Side-chain replacements in a nanobody against a heme ABC transporter ATP-binding protein

A loop and a neighbouring helix formed most of the surface that this nanobody covered on its target, a heme ABC transporter ATP-binding protein from Gammaproteobacteria. All structures and outcomes described here were model predictions, not experimental results.

Target sequence: MITVNELSVFSRDKTLLKNIDFTLQPGQRLAVLGANGAGKSSLLKTLASERVLDEGQIWLDDQPLAEYPAQQRAKRIAVLPQQVELAFPFPVQQVVAMGRIPHGDEQHSQDLQRHAMQLMDVWHLRQRSYPSLSGGEQQRVQLARVLLQIWRPPTDAQGSELSRLLLLDECTSALDPAHQHAVMQQVKQFADHNVAVMAVLHDIALAASWADRVLLLKHGKIWAQGDVSLLAEPALLQQVYDLPGHLAQRYAEQNNAWLKAG

Starting nanobody sequence: QVQLQESGGGLVQAGGSLRLSCAASERLFSDWAIGWYRQAPGKEREFVATILNPLFYNYADSVKGRFTISRDNAKNTVYLQMNSLKPEDTAVYYCAAEPFSVSNSPKYWGQGTQVTVSS

Structure prediction before any mutation:
């Protein structure tokens, strides 16, 4: 279980996040939504340990996240970034195999790597140079890498499964609709295997089609959080996105259609 | 801010060897890819070699079997051992580094070191 208590993050002369409180259970799909500048990326980067929190605490299975060594955190928390600009021409199979770096220098099974790459439909690309791939191909390669990183659940000394977290950092924004839904369906398989998933998304309808719960941010604060049905409330969308009322109604109706289809 | 400093360039006869070094001003974490590019006069910069760790590396086809890249994390330094040098290897060699696992990661460059291979 991931617990965020009274989290605040500052940058020089402004507040990025203020008094953020929420929990995320294994297997839950949480969409983080809000206008640009609402604090979505700051929240994700803080959970990824890419930014230091200023106040509050983040808990991973009842232990402060900061107390975990970086290698141990990397066995539990994976990030699917918006964009990975690798200028060095690593072969795709090496990029995927880098998902095993947190697990030490031991060789991983070629069968495990092949399976992950086949699941993400990138096995045929394995000898290609990573920078030569399209953005969509690169994203599926990154999914295969993440699969290798966190697919096998770690256990405590008693053999109990420890929590895992997958963070999506606007990873669908450059994709056409078919690919956006395909990526989110593949990510849903992580949740089906008890991985907690938090996704920063800009497309509200995509979030309505995918998420269990939503976290609506405005000005670095939680404006609302709860069941994904919140996305069908026109007044809430108007407040969070500063939309004219008629547009808020149209978006809420669209989102409600996605919720009822599911 | 990371600053990269190359050394070990110079003049060598064809068939000879040189060892280039790239020292970083700050600690390079284990998830940084470090490598070498080169640029001959009138040509575009081209990839030579890169390394993340002993298991993850790559070479340009033109240097495979002659060049070896290695990394010493304790000394914060990357080496390029260049054997069986040819006049075609004459170029300015640039060290470059980039974080692999972070979004929108900047790529850092050194100033370059001249390698000249005489026939």
């Amino acid at each position: 279980m991931i617990t965020v208590n009274e989290l605040s993050v500052f940058s020089r002369d402004k507040t990025l996040l203020k008094n953020i409180d929420f929990t995320l259970q294994p297997g839950q799909r949480l969409a983080v939504l809000g206008a640009n500048g609402a604090g979505k990326s700051s929240l994700l980067k803080t959970l990824a340990s890419e930014r230091v929190l200023d106040e509050g605490q983040i808990w991973l299975d009842d232990q402060p996240l900061a107390e975990y060594p970086a290698q141990q955190r990397a066995k539990r928390i994976a990030v699917l970034p918006q964009q990975v600009e690798l200028a060095f021409p690593f072969p795709v199979q090496q990029v995927v195999a880098m998902g095993r770096i947190p697990h030490g220098d031991e060789q991983h099974s070629q069968d495990l790597q092949r399976h992950a790459m086949q699941l993400m439909d990138v096995w045929h690309l394995r000898q290609r140079s990573y920078p030569s791939l399209s953005g969509g191909e690169q994203q599926r390669v990154q999914l295969a890498r993440v699969l290798l990183q966190i697919w096998r659940p770690p256990t405590d000394a008693q053999g109990s499964e420890l929590s895992r977290l997958l963070l999506l950092d606007e990873c669908t924004s450059a994709l056409d609709p078919a690919h956006q839904h395909a990526v989110m369906q593949q990510v849903k398989q992580f949740a089906d295997h008890n991985v907690a998933v938090m996704a920063v998304l800009h497309d509200i309808a995509l979030a309505a089609s995918w998420a269990d719960r939503v976290l609506l941010l405005k000005h670095g604060k939680i404006w609302a959080q709860g069941d994904v049905s919140l996305l069908a409330e026109p007044a809430l969308l108007q407040q969070v996105y500063d939309l004219p009322g008629h547009l808020a109604q149209r978006y809420a109706e669209q989102n409600n259609a996605w919720l009822k289809a599911g | 801010q990371v600053q990269l400093q190359e050394s070990g360039g110079g003049l060598v006869q064809a068939g000879g060897s040189l060892r280039l070094s790239c020292a970083a001003s700050e600690r390079l974490f284990s998830d940084w890819a470090i490598g070498w590019y080169r640029q001959a006069p009138g040509k575009e910069r081209e990839f030579v070699a890169t390394i993340l760790n002993p298991l993850f590396y790559n070479y340009a086809d033109s240097v495979k079997g002659r060049f070896t890249i290695s990394r010493d994390n304790a000394k914060n330094t990357v080496y390029l051992q260049m054997n069986s040098l040819k006049p075609e290897d004459t170029a300015v060699y640039y060290c470059a580094a980039e974080p692999f696992s972070v979004s929108n990661s900047p790529k850092y460059w050194g100033q370059g070191t001249q390698v000249t291979v005489s026939s």

Residues were numbered sequentially along each chain, without an antibody numbering scheme. Each trial altered the best design so far, the incumbent, and was compared with it.

Trial 1 made the replacement S101F in CDR3, where Ser101 had no steady target contact. Predicted affinity was similar to that of the starting design, which remained the incumbent. Phe101 lay against target Met98 and Arg145, but the added contact brought no evident advantage in this setting.

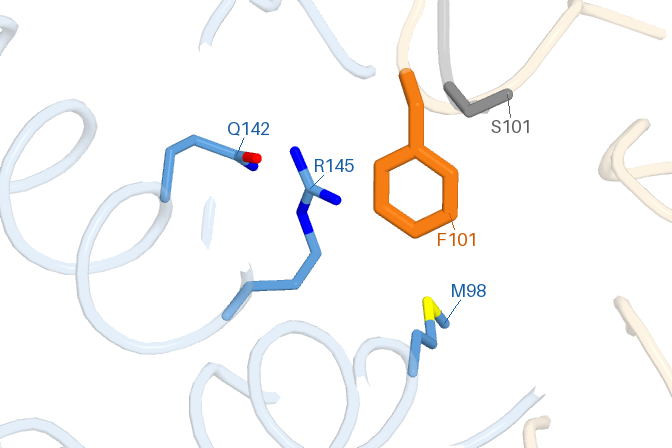
S101F near target Met98, Gln142 and Arg145, with the old side chain gray, the new one orange and target residues blue. Each close-up shows one of several predicted models, with close polar atoms joined by dashes; the text counts only contacts that most of the models share.

Trial 2 introduced L52H in CDR2, where Leu52 rested on target Met98. The model suggested that this hardly affected recognition, and leucine stayed. His52 reached target Phe90 as well as Met98; the cost of burying a more polar ring may have offset that gain.

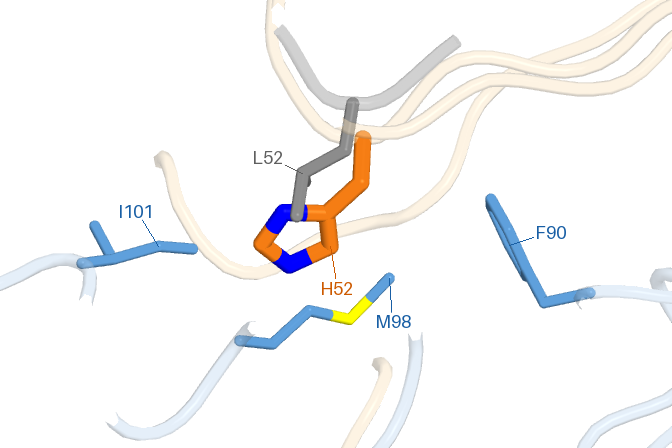
L52H beside target Phe90, Met98 and Ile101.

Trial 3 tested E98Q in CDR3. Glu98 touched target Leu86 and Phe88 and hydrogen-bonded to the backbone of Ala87 and Phe88. The variant was expected to bind more strongly and became the incumbent. Gln98 bonded to the target backbone at Glu85 and Ala87, while binder Ala96 met target Phe88 and binder Lys107 formed a salt bridge with target Glu85. A neutral amide probably suited this loop because it can donate hydrogen bonds and is easier to bury than a carboxylate.

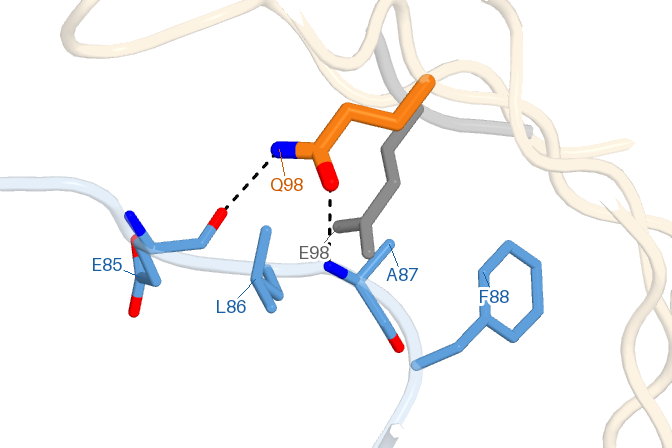
E98Q along target Glu85, Leu86, Ala87 and Phe88.

Trial 4 combined F56K, F100W, S101A and S103E. Binder Phe56 covered target Gln94, Ala97, Met98 and Ile101, and binder Phe100 touched target Leu86, Met98 and Arg145. Binder Ser101 grazed target Glu50, as Ser103 did target Pro81 and Asp169. For predicted binding, the set was detrimental and was dropped. Lys56 lost target Ile101, Trp100 kept a hydrophobic seat, Ala101 made little contact, and Glu103 approached the target's acidic Glu50 and Asp169. Lost packing and charge repulsion were both plausible causes.

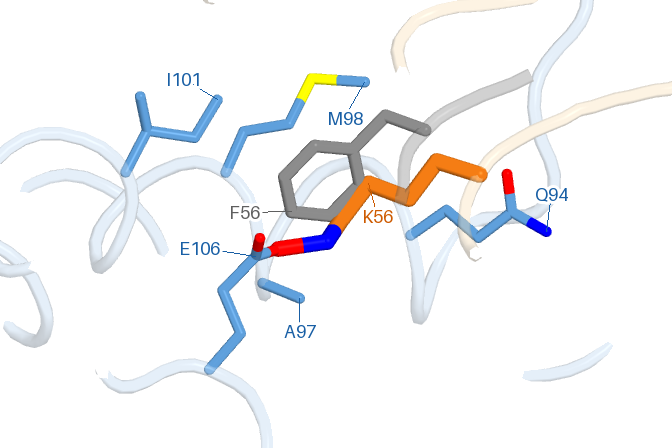
F56K near target Gln94, Ala97, Met98 and Ile101.

Trial 5 brought together T50Y, F56Q, Q98F and F100E. Binder Thr50 sat against target Phe88 and Phe90, while the binder's Phe56 covered the helix, Gln98 held the loop backbone, and Phe100 reached both loop and helix. Predicted affinity was far lower, and the incumbent stood. The model could not place the variant reliably, so no contact could be blamed.

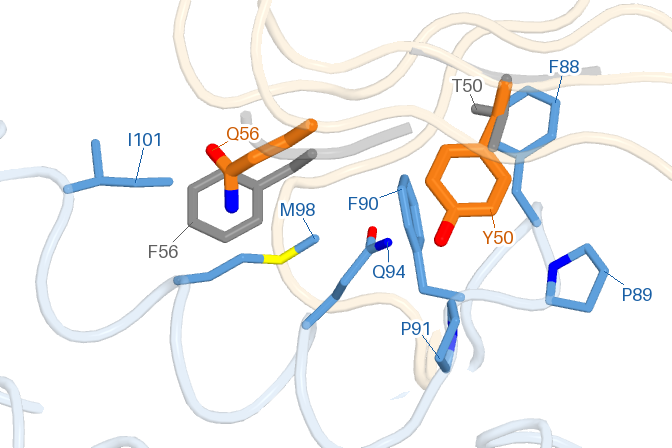
F56Q and T50Y, overlaid on the incumbent's pose, near target Phe88, Phe90, Gln94 and Met98.

Trial 6 made S103E alone, replacing a serine at the edge of target Pro81 and Asp169. The model suggested that this hindered recognition, and it was not kept. Glu103 lay near target Asp169 with no compensating positive partner, making repulsion a likely reason.

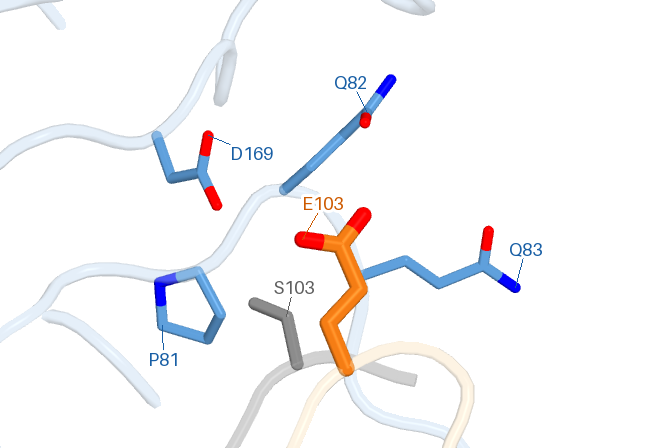
S103E near target Pro81, Gln82, Gln83 and Asp169.

Trial 7 introduced Y57Q in CDR2, where Tyr57 bonded through its backbone to target Gln94. Weaker binding was expected, so tyrosine stayed. Gln57 preserved the same hydrogen bond, and the contacts did not explain the decline.

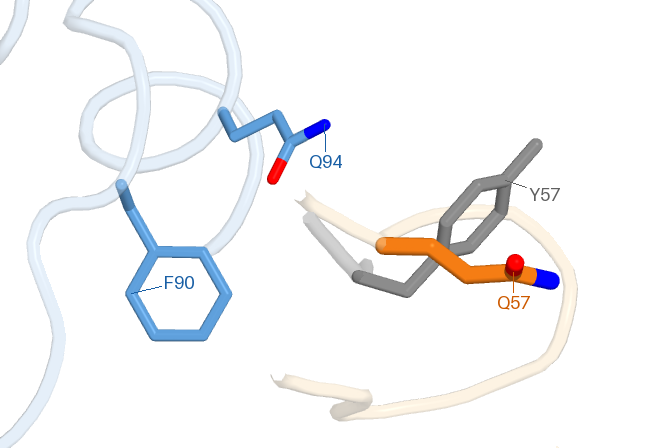
Y57Q beside target Phe90 and Gln94.

Trial 8 combined A33V, I34R, L52M and F56M. In CDR1, Ala33 touched target Phe88 and Phe90, and Ile34 brushed Phe88; in CDR2, Leu52 and Phe56 lay on the target helix. The set was strongly detrimental to predicted binding and was discarded. No dependable complex emerged. Crowding at position 33 or a charge disturbing the nanobody core at 34 might have contributed, but neither was isolated.

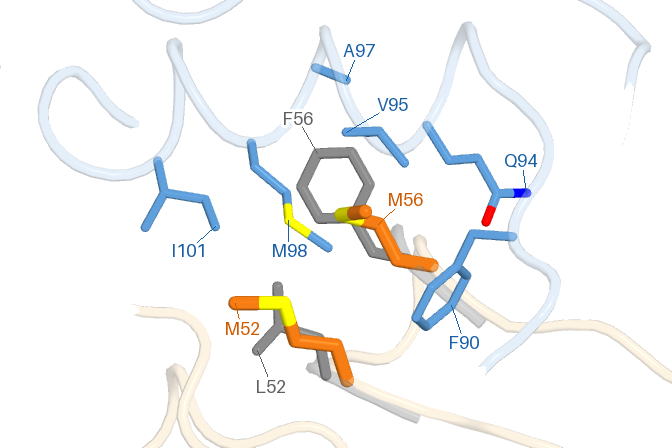
F56M and L52M near target Phe90, Gln94, Met98 and Ile101.

Trial 9 tested F56Y on the ring covering target Gln94, Ala97, Met98 and Ile101. Predicted affinity was higher, and the variant became the incumbent. Tyr56 retained all that packing and added a hydrogen bond to the backbone of target Ala97, the probable source of the gain.

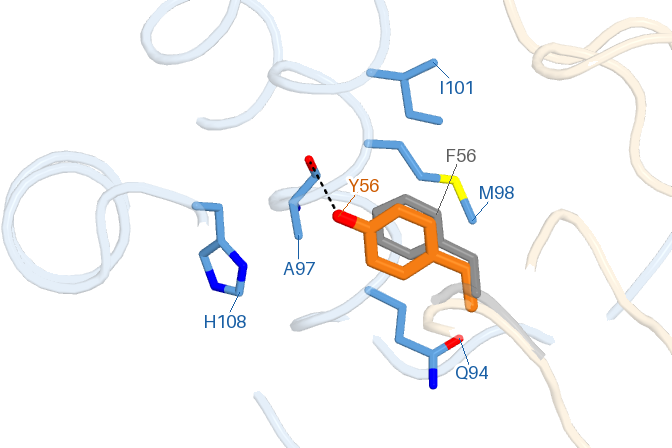
F56Y against target Gln94, Ala97, Met98 and Ile101.

Trial 10 made Y56E, replacing the tyrosine that both covered and bonded to the helix. The model indicated poorer recognition, and the incumbent stood. Glu56 only skimmed target Gln94 and Ala97, and binder Asn58 lost its contact with target Pro91. A smaller, charged side chain apparently fitted this largely nonpolar patch poorly.

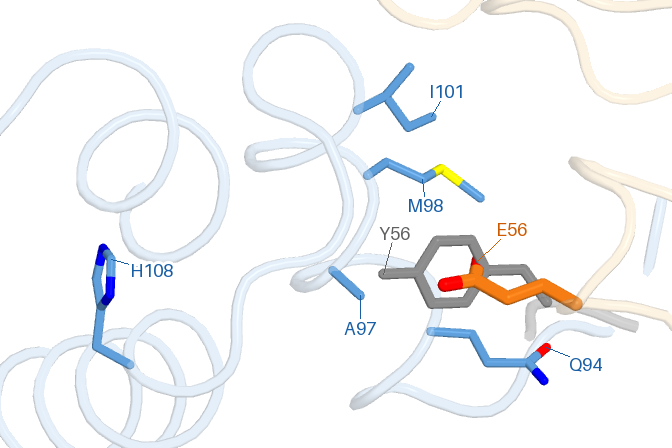
Y56E near target Gln94, Ala97, Met98 and Ile101.

Trial 11 paired Y56F with S101F. Tyr56 packed along the helix and bonded to target Ala97, whereas binder Ser101 had no lasting partner. The variant was expected to bind more strongly, and both replacements were carried forward. Phe56 kept the packing without the bond, and Phe101 met target Val95, Met98, Gln142 and Arg145. Binder Phe100 gained target Phe90, and binder Ser103 bonded to target Asp169 and the Gln82 backbone. Only S101F separated this design from that of trial 3, so its value apparently depended on having Gln98 in the binder, which trial 1 lacked.

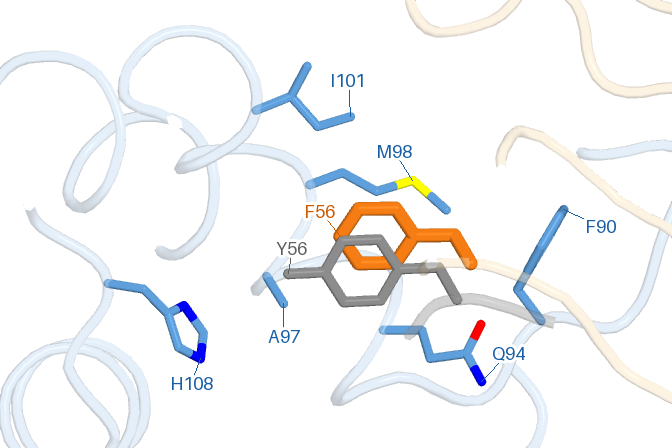
Y56F beside target Gln94, Ala97, Met98 and Ile101.

Trial 12 combined I34M, Q98E, V102S and K107I. Ile34 and Val102 made only glancing contacts, Gln98 held the loop backbone, and Lys107 paired with target Glu85 and touched Ala87. For predicted binding, the set was detrimental and was rejected. Met34, Ser102 and Ile107 scarcely reached the target. The salt bridge disappeared, as did hydrogen bonds from binder Tyr37 and Ser103. Given trial 3, restoring Glu98 probably contributed, although it still bonded to the loop.

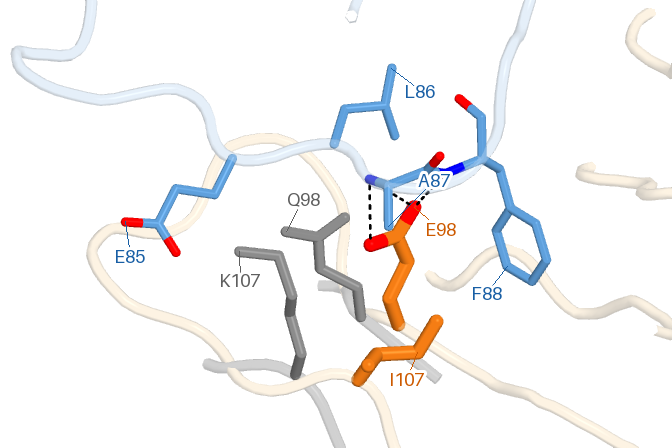
Q98E and K107I along target Glu85, Leu86, Ala87 and Phe88.

Trial 13 paired I34W with S103E. Binder Ile34 brushed target Phe88, and binder Ser103 bonded to target Gln82 and Asp169. Predicted affinity was far lower, leaving the incumbent in place. Trp34 remained marginal to the interface, while Glu103 gave up the serine's bonds and faced the like charge of target Asp169. That exchange was probably costly, though the bulky tryptophan may also have mattered.

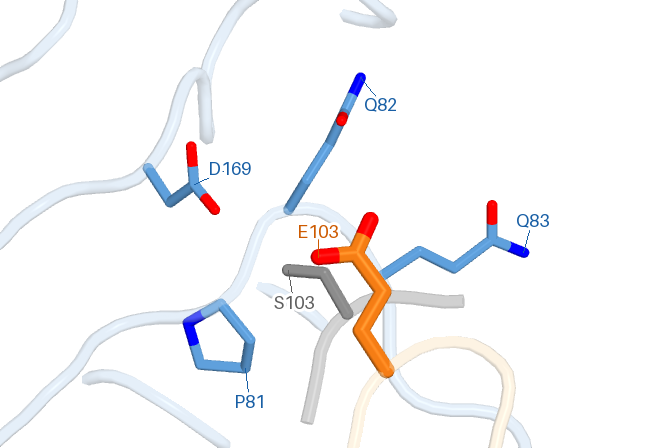
S103E beside target Pro81, Gln82, Gln83 and Asp169.

Trial 14 introduced F100D, where Phe100 nestled among target Leu86, Phe90 and Met98. The model suggested severely hindered recognition, and phenylalanine stayed. The variant's placement was uncertain. Aspartate presumably could neither fill this hydrophobic site nor shed its water cheaply.

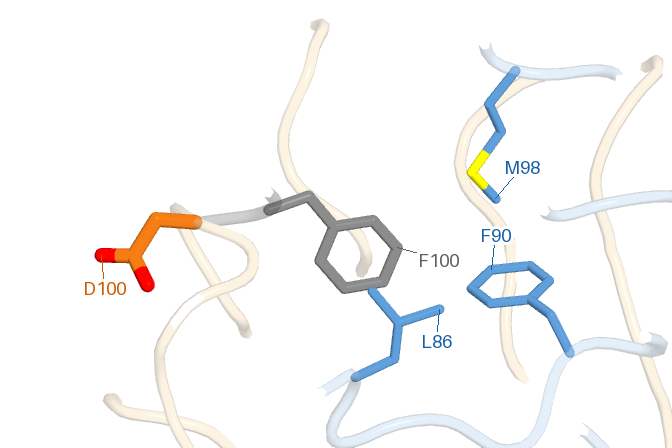
F100D with target Leu86, Phe90 and Met98.

Trial 15 tested K107L on the lysine that bridged to target Glu85 and touched Ala87. Binding was expected to be on par with the incumbent, which was retained. Leu107 lay against target Ala87 and Phe88, and binder Ser103 gained a bond to the backbone of target Gln83. These gains seemingly balanced the lost salt bridge and reduced packing by binder Gln98 and Phe101.

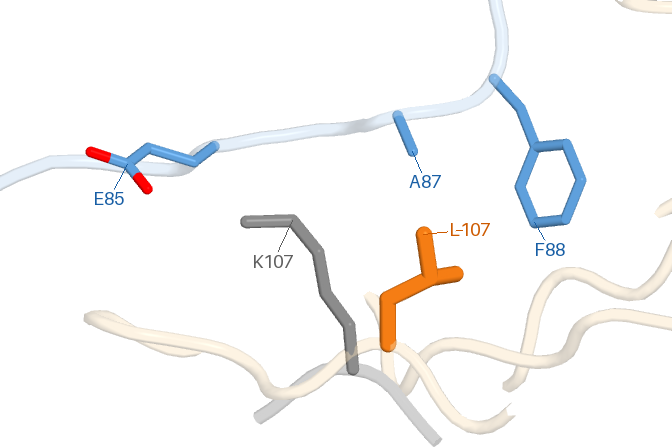
K107L near target Glu85, Ala87 and Phe88.

Trial 16 combined F29S, I34W, S103E and K107L. In the binder, Phe29 had no steady partner, Ile34 grazed target Phe88, Ser103 bonded to target Gln82 and Asp169, and Lys107 paired with target Glu85. The set was beneficial for predicted binding and was adopted. Glu103, still near target Asp169, now formed a salt bridge with target Lys45, which may have offset the repulsion. Binder Leu107 and Gln98 met target Phe88, although binder Phe47 left it and binder Tyr37 lost its hydrogen bond. Ser29 and Trp34 made little or no contact. Only F29S and K107L distinguished this variant from that of trial 13, so one or both presumably changed how the other replacements fitted.

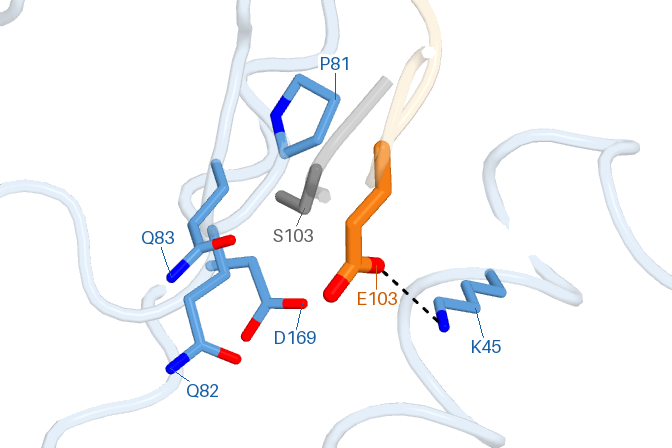
S103E with target Lys45, Gln82 and Asp169.

Trial 17 made F56L, replacing the ring over target Gln94, Ala97, Met98 and Ile101. Predicted affinity was far lower, and phenylalanine stayed. Leu56 reached only target Gln94 and Met98, suggesting that hydrophobicity without the breadth of a ring was insufficient.

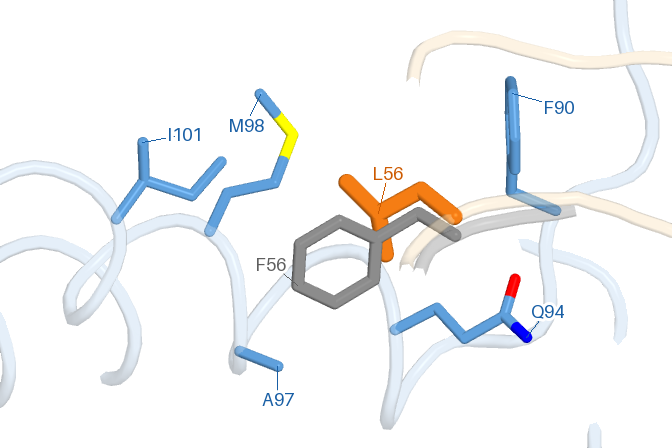
F56L against target Gln94, Ala97, Met98 and Ile101.

The best design overall came from trial 16 and carried F29S, I34W, E98Q, S101F, S103E and K107L. Its predicted binding was far better than that of the start, and its interface was modelled with confidence.

Final nanobody sequence: QVQLQESGGGLVQAGGSLRLSCAASERLSSDWAWGWYRQAPGKEREFVATILNPLFYNYADSVKGRFTISRDNAKNTVYLQMNSLKPEDTAVYYCAAQPFFVENSPLYWGQGTQVTVSS

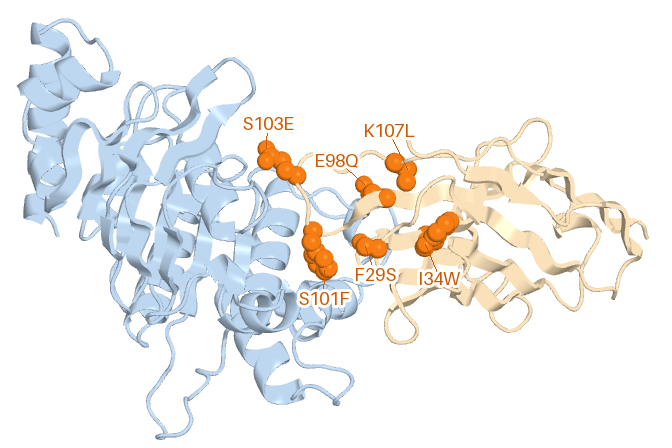
The whole final complex, with the target pale blue, the binder pale orange and side chains that differ from the start as orange spheres.

The predictions favored a binder that surrounded target Phe88 and Phe90 and covered the helix around target Met98. Binder Ala33, Tyr37, Thr50, Leu52, Ala96 and Leu107 enclosed the two rings, while binder Tyr57 and Asn58 supplied hydrogen bonds. The clearest preferences in the binder were an aromatic ring at 56, with tyrosine ahead in the direct comparison, a neutral amide at 98 for the loop backbone, and phenylalanine at 100. Phenylalanine at 101 helped once Gln98 was present, and position 107 accepted lysine or leucine. The predictions disfavored charged or smaller side chains at 56, acids at 98 or 100, and glutamine at 57. Serine was the safer choice at 103, where glutamate was favored only in a combination that let it reach target Lys45.